Antibody Fv design against a DprA winged helix domain

The target was a DprA winged helix domain-containing protein, possibly just one domain of it. The site consisted mostly of helical surface and adjoining loops, with a mix of hydrophobic, polar and charged side chains.

Target sequence: MLKHEDMTTSAACVLETVPLHDWASVSDISTLTGLSAPRCQLLLTQFCLAGLMESRDGDTFFKRCP

Starting antibody Fv: VH: QVQLQQPGTELVNPGASLKMSCKTSGYTFRFNFMHWVKQTPGQGLEWIGAIFTYNSVASYSQKFKGKATLTTDTSSSTAYMQLSSLTSEDSAVYYCARVNDDGEYYWGQGTSVTVSS VL: QIVLTQSPSSLAVSVGEKVTLSCKSSQSLSFENGKNNLLAWYQQKSGRSPKLLLHWGSTRASGVPDRFTGSGSGTDFTLTISSVKAEDLAVYYCQQARQAPLTFGGGTKLEIK

Co-folded model of the target and the binder:
Amino acid sequence: MLKHEDMTTSAACVLETVPLHDWASVSDISTLTGLSAPRCQLLLTQFCLAGLMESRDGDTFFKRCP
Amino acid sequence: QVQLQQPGTELVNPGASLKMSCKTSGYTFRFNFMHWVKQTPGQGLEWIGAIFTYNSVASYSQKFKGKATLTTDTSSSTAYMQLSSLTSEDSAVYYCARVNDDGEYYWGQGTSVTVSS
Amino acid sequence: QIVLTQSPSSLAVSVGEKVTLSCKSSQSLSFENGKNNLLAWYQQKSGRSPKLLLHWGSTRASGVPDRFTGSGSGTDFTLTISSVKAEDLAVYYCQQARQAPLTFGGGTKLEIK
């Protein structure tokens, strides 16, 4: 069976949760979204690779790109 | 079943451009990240870049900026990579790979590119 | 970028032997005090694409046999095959997902005597 929801809900949740005006840690995003920290880290890294977020301190903190 | 289909072999002339496909099935193409990887005997596995299939925003490793261009076609669930100004150093196997929420990568079978002479 | 160094570059063993493969990272791959290690191991058989064996340093991917185990944290990681089978003939790669650009180790070629 096709998995329509592979990343749709989790990805949207993380994208909407990461701030525009301040930096958030993976732990912050995990707490706010209810997703596990490893899943948050993966999504955040992927969003950075796609140019939708930026990171600092070796992918420790994240901020959404305007 | 997740499947990423790539053409098996491409023979191309130096200086030409090549656009290769990665046709997907068995998962939701939209809202996914597609990665591209180059493999050579001397350089091993090298990450080329990734594209978020929803908005077609792509990011590239520095080595491949200007060489590779990543695009998508959501209506056909297909990701593309174009290589420009081909030289013999571009002869390699090129993989597409998609990652799921659990961090598992699903790889295509690879496209073997040979740039003649 | 993060450099992954694998050792040995190749080895040959008999069926049933235990094998230990090393992957060393130029920077820590640990998250949350070593609990989450952003390192994966892949098996690649000749003519095939890489197949994920382990992610998060030690978590087996679906369908991967129990004889494949991962250990280590920080900068030092190990893939262990507890009792090698003939079908384990392959090159094994480690890959980090801690920061872009994603990078791979040079691989360890495992041959079966």

All structures and all changes in binding were computed, and none was checked by experiment. Binder residues carry H: for the heavy chain or L: for the light chain, and target residues have no prefix. Numbering runs sequentially along each chain.

In step 1, the binder bearing H:Y105F in CDR-H3 and L:N36V in CDR-L1 was predicted to perform like the starting design, which was retained. Both replacements removed polar groups, but neither binder could be placed reliably on the target, so there were no contacts to compare.

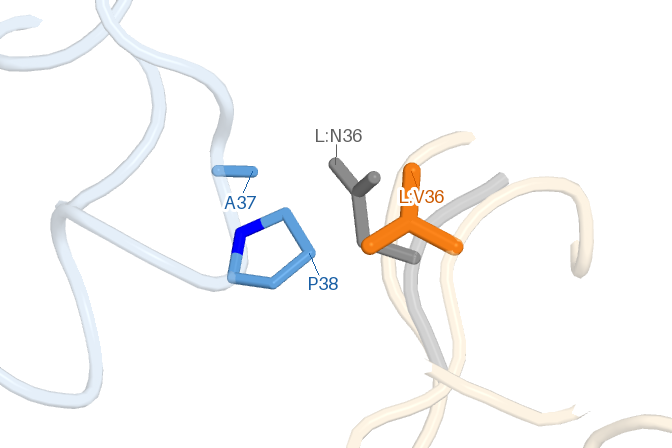
L:N36V with target A37 and P38, the old binder laid onto the new pose; close-ups show the old side chain in gray, the new one in orange and target residues in blue. Throughout, dashed lines are the polar contacts of just the one model drawn; the discussion ignores those that don't recur across predictions.

Step 2 set H:N32V in CDR-H1 against the starting design, and the prediction came out about equal. Trading an amide for a branched hydrocarbon left the binding position uncertain, and the replacement was dropped.

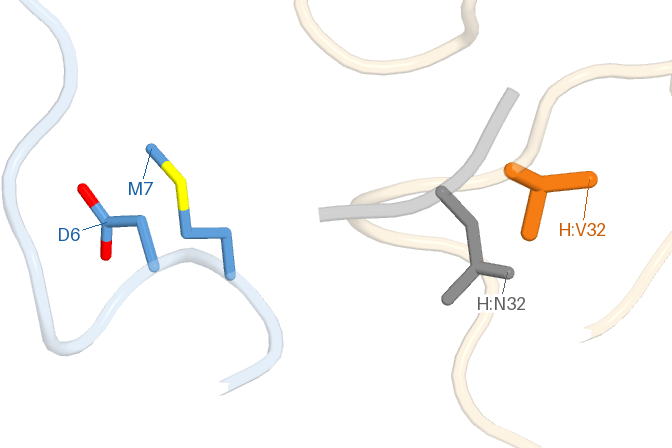
H:N32V with target D6 and M7.

When H:T28Y in CDR-H1 and H:Y105T in CDR-H3 were made in step 3, predicted binding went down. One loop gained an aromatic ring and the other lost one, but without a dependable model of the complex, neither could be blamed. Both were discarded.

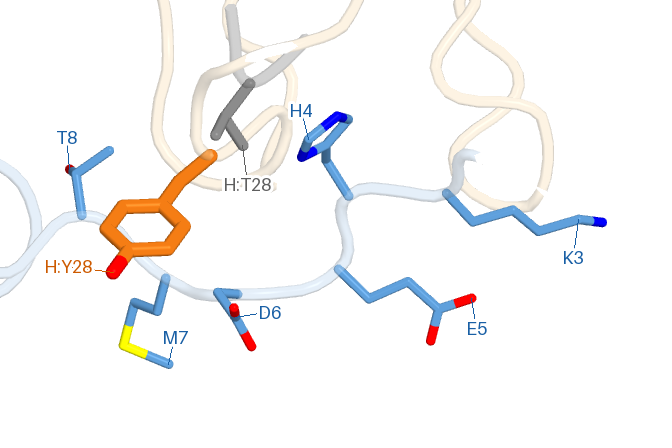
H:T28Y with target K3, H4, E5, D6, M7 and T8.

In step 4, the binder bearing H:R98K at the base of CDR-H3 was predicted to underperform the starting design. Lysine preserved the positive charge with fewer hydrogen-bond donors, but no trustworthy contacts explained the loss. The arginine stayed.

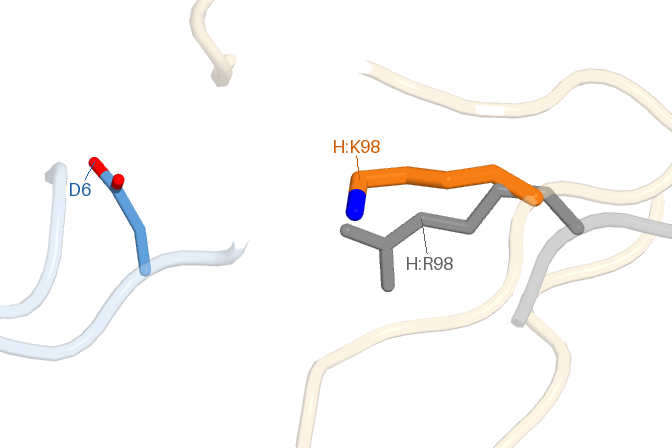
H:R98K with target D6.

Step 5 compared H:D101E in CDR-H3 plus L:F31I in CDR-L1 with the starting design, and predicted binding was better. The binder now took up a well-defined position. H:E101 lay against T8 and R39 and formed a salt bridge with R39, while L:I31 packed against V26, A37 and Q41. Glutamate's extra methylene may have supplied useful reach, and isoleucine may have fitted its patch better than a broad ring, though the two effects were not separated. This became the best design so far.

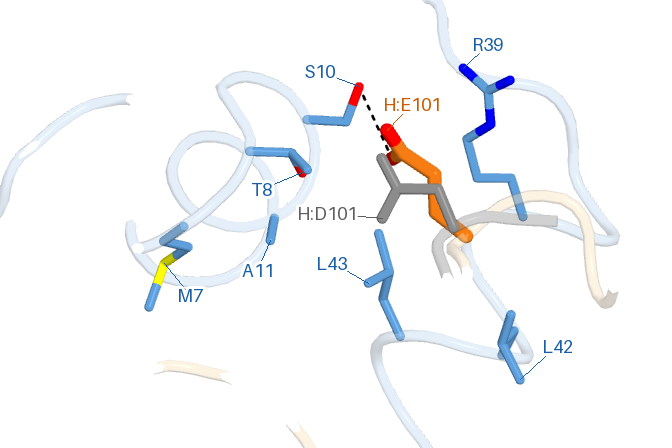
H:D101E with target M7, T8, S10, A11, R39, L42 and L43.

When H:G103A in CDR-H3 and L:I31Y were made in step 6, predicted binding fell steeply. H:G103 had grazed L42 and L:I31 had rested on V26, A37 and Q41, whereas the variant had no reliable placement. Tyrosine restored a ring like the starting phenylalanine, suggesting that this patch suited aromatics poorly, although the paired change left that unproven. The pair was rejected.

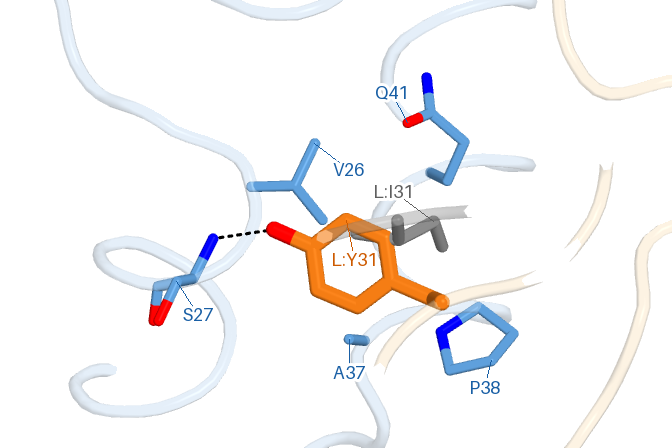
L:I31Y with target V26, S27, A37, P38 and Q41.

In step 7, the binder bearing L:I31V and L:L38F, both in CDR-L1, was predicted to underperform the best design so far. L:I31 and L:L38 had together covered V26, A37, P38 and Q41. With one shortened and the other enlarged, the binding position became uncertain, perhaps because this surface needed a particular shape as well as hydrophobicity. Neither was kept.

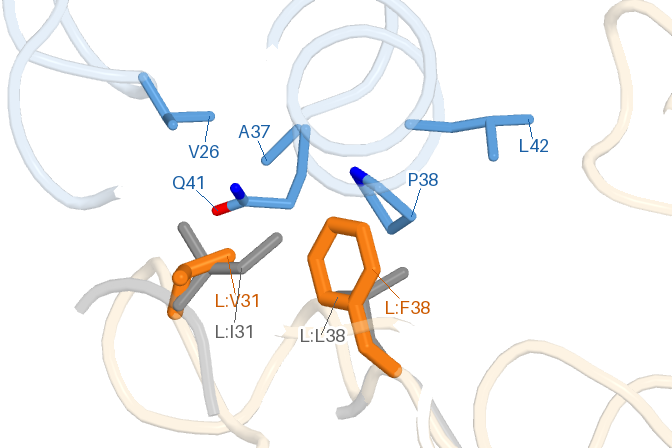
L:I31V and L:L38F with target V26, A37, P38, Q41 and L42, the variant laid onto the earlier design's pose.

Step 8 set H:R30Y in CDR-H1 plus H:E104L in CDR-H3 against the best design so far, and the prediction was better. H:R30 had formed a salt bridge with D6, but the tyrosine made no lasting target contact, nor did H:104 before or after. The gain may have been indirect: H:F31 moved from L2, D6 and M7 onto the helical residues T8 and A12, and H:H35 gained packing against Q46. Both replacements were carried forward, their separate contributions unknown.

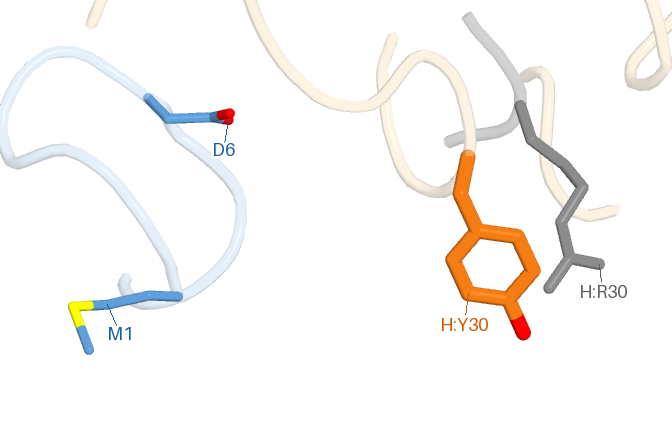
H:R30Y with target M1 and D6.

When H:G103A was made alone in step 9, predicted binding went up, and the alanine was kept. Like glycine, it only brushed L42, although elsewhere L:I31 settled back onto V26. Alanine restricts backbone motion and may have steadied CDR-H3. The result also pointed to L:I31Y as the likelier problem in step 6, though the surrounding design had since changed.

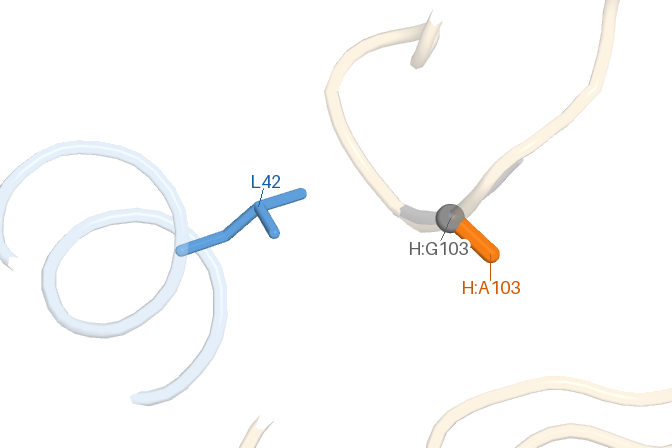
H:G103A with target L42.

In step 10, the binder bearing H:F31L in CDR-H1 and H:Y106K in CDR-H3 was predicted to underperform the best design so far by a wide margin. The phenylalanine had spanned T8, A11 and A12, whereas leucine reached only T8. Small helical side chains leave a shallow surface that a flat ring can cover well. The lysine also lost the tyrosine's faint contact with target H4, and H:V99 took over from H:H35 in packing against Q46. Both replacements were dropped.

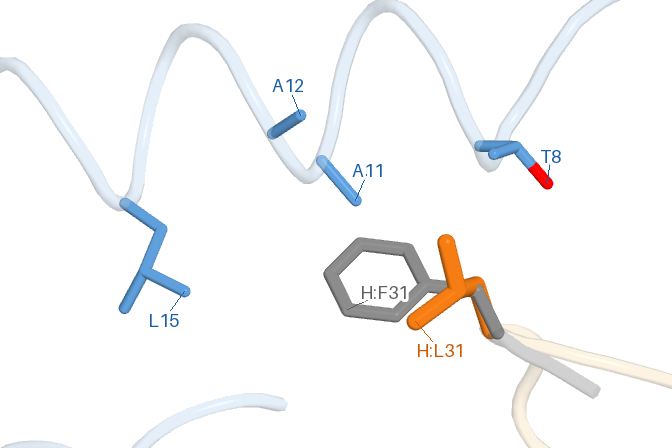
H:F31L with target T8, A11, A12 and L15.

Step 11 compared H:F31L plus H:H35T, both in CDR-H1, with the best design so far, and predicted binding was far worse. Leucine again held only T8, while the shorter threonine lost the histidine's hydrogen bond and packing with Q46. L:I31 left V26, and new contacts of H:F33 with A50 and L:E32 with A37 did not compensate. The pair was discarded. Two large losses now implicated H:F31L, although neither isolated it.

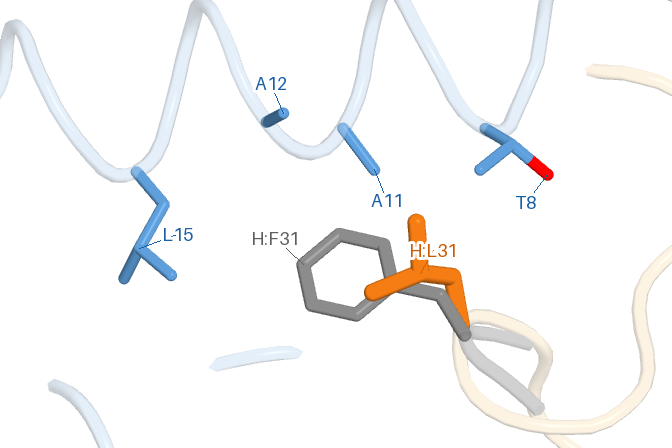
H:F31L with target T8, A11, A12 and L15.

When H:N55Y was made in CDR-H2 in step 12, predicted binding dropped sharply. The asparagine had hydrogen-bonded to the backbone of A50, and tyrosine exchanged that bond for packing against L52. A compact amide able to meet the backbone apparently mattered more here than added hydrophobic surface. The asparagine stayed.

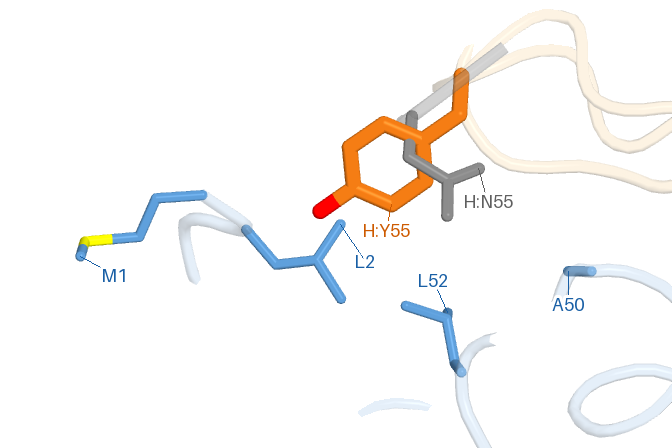
H:N55Y with target M1, L2, A50 and L52.

In step 13, the binder bearing H:R98K was predicted to perform like the best design so far. Arginine had made no persistent target contact, and lysine only skimmed the acidic E5 and D6, apparently too lightly to help. It was not adopted. The contrast with step 4 suggested that its effect depended on the rest of the binder.

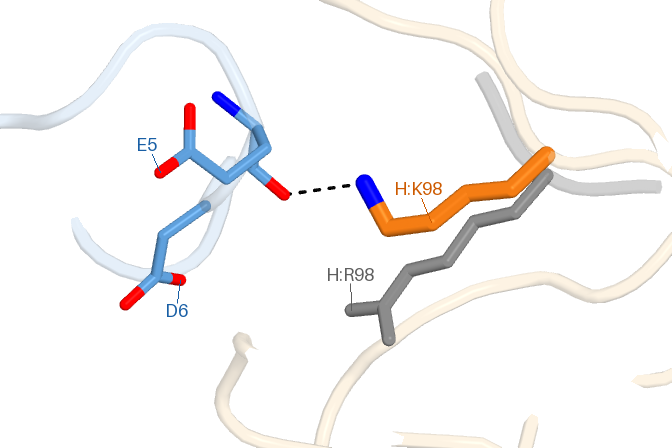
H:R98K with target E5 and D6.

Step 14 set H:N100L in CDR-H3 against the best design so far, and the prediction was worse. Asparagine had lightly touched M7 and L42. Leucine packed more fully against M7, and H:D102 gained contact with P38, but R39 lost its salt bridges to H:E101 and H:D102 and its packing with L:W56. The asparagine may have supported a loop shape that gathered these partners around R39, and it was retained.

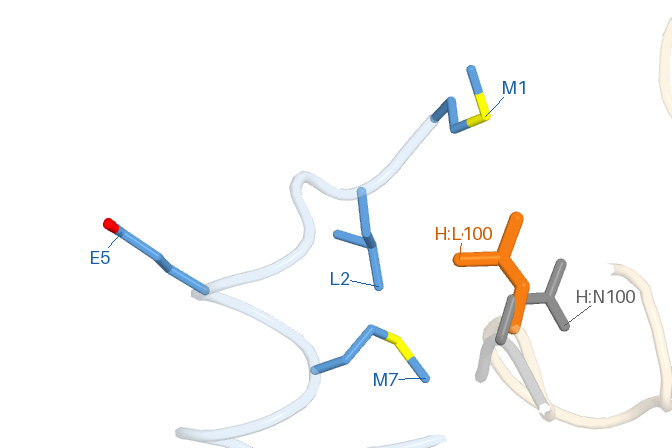
H:N100L with target M1, L2, E5 and M7.

When H:S59P in CDR-H2 and L:R98L in CDR-L3 were made in step 15, predicted binding went far down. Proline still lay against L49 but lacked serine's hydrogen bond to its backbone. Leucine still lay against Q41 but lost arginine's bonds to T60 and the backbone of G58 and D59. L:Q99 also lost its bond to G58, and packing of H:H35 on Q46 and L:I31 on V26 lapsed. A new bond from the leucine's backbone to T45 and added packing on A50 and A37 did not make up the difference. The lost hydrogen bonds were a plausible cause, with neither replacement singled out, and both were dropped.

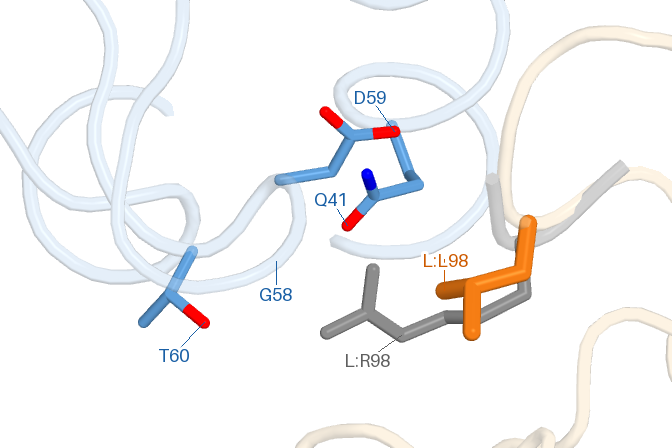
L:R98L with target Q41, G58, D59 and T60.

In step 16, the binder bearing H:E101Q was predicted to perform like the best design so far, so glutamate stayed. Glutamine kept the hydrogen bond to S10 and the packing against R39, while giving up the salt bridge and the M7 contact. Length and hydrogen bonding therefore seemed more important here than charge, perhaps because H:D102 also paired with R39.

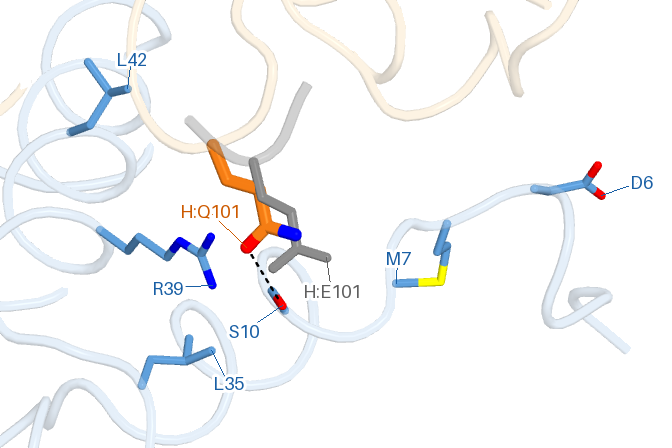
H:E101Q with target D6, M7, S10, L35, R39 and L42.

The best design overall came from step 9 and carried H:R30Y, H:D101E, H:G103A, H:E104L and L:F31I. It was predicted to bind far better than the start, with a confidently modelled interface.

Final sequence: VH: QVQLQQPGTELVNPGASLKMSCKTSGYTFYFNFMHWVKQTPGQGLEWIGAIFTYNSVASYSQKFKGKATLTTDTSSSTAYMQLSSLTSEDSAVYYCARVNEDALYYWGQGTSVTVSS VL: QIVLTQSPSSLAVSVGEKVTLSCKSSQSLSIENGKNNLLAWYQQKSGRSPKLLLHWGSTRASGVPDRFTGSGSGTDFTLTISSVKAEDLAVYYCQQARQAPLTFGGGTKLEIK

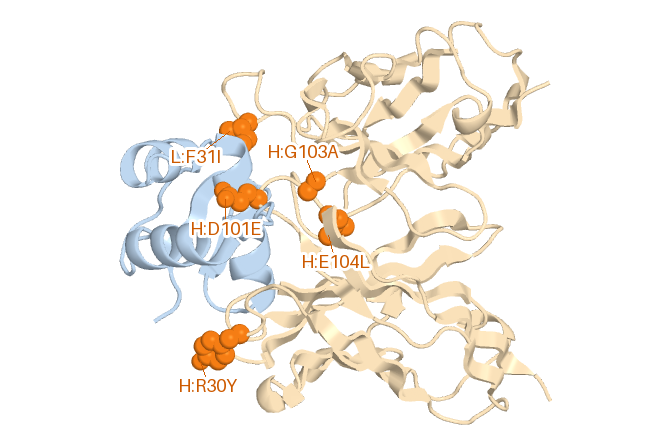
The whole final complex, with the target in pale blue, the binder in pale orange and the side chains that differ from the start as orange spheres.

For packing, the predictions favored side chains matched in shape to each patch. These were an aromatic ring at H:31 over T8, A11 and A12, and aliphatic residues at L:31 and L:38 over V26, A37, P38 and Q41. H:F33, H:W47, H:F52 and H:V57 covered the hydrophobic group of F47, L49, A50 and L52, although they were never varied. Around R39, the favored arrangement was a long polar side chain, glutamate or glutamine, at H:101, accompanied by H:D102 and L:W56, with asparagine at H:100 and alanine at H:103 possibly shaping the loop.

The predictions also favored keeping the hydrogen bonds from H:N55 to the A50 backbone, H:S59 to the L49 backbone, H:H35 to Q46, and L:R98 to the stretch from G58 to T60. Single replacements argued against tyrosine at H:55 and leucine at H:100. Paired replacements argued, less directly, against removing the ring at H:31, placing one at L:31 or L:38, or giving up the other hydrogen-bonding side chains.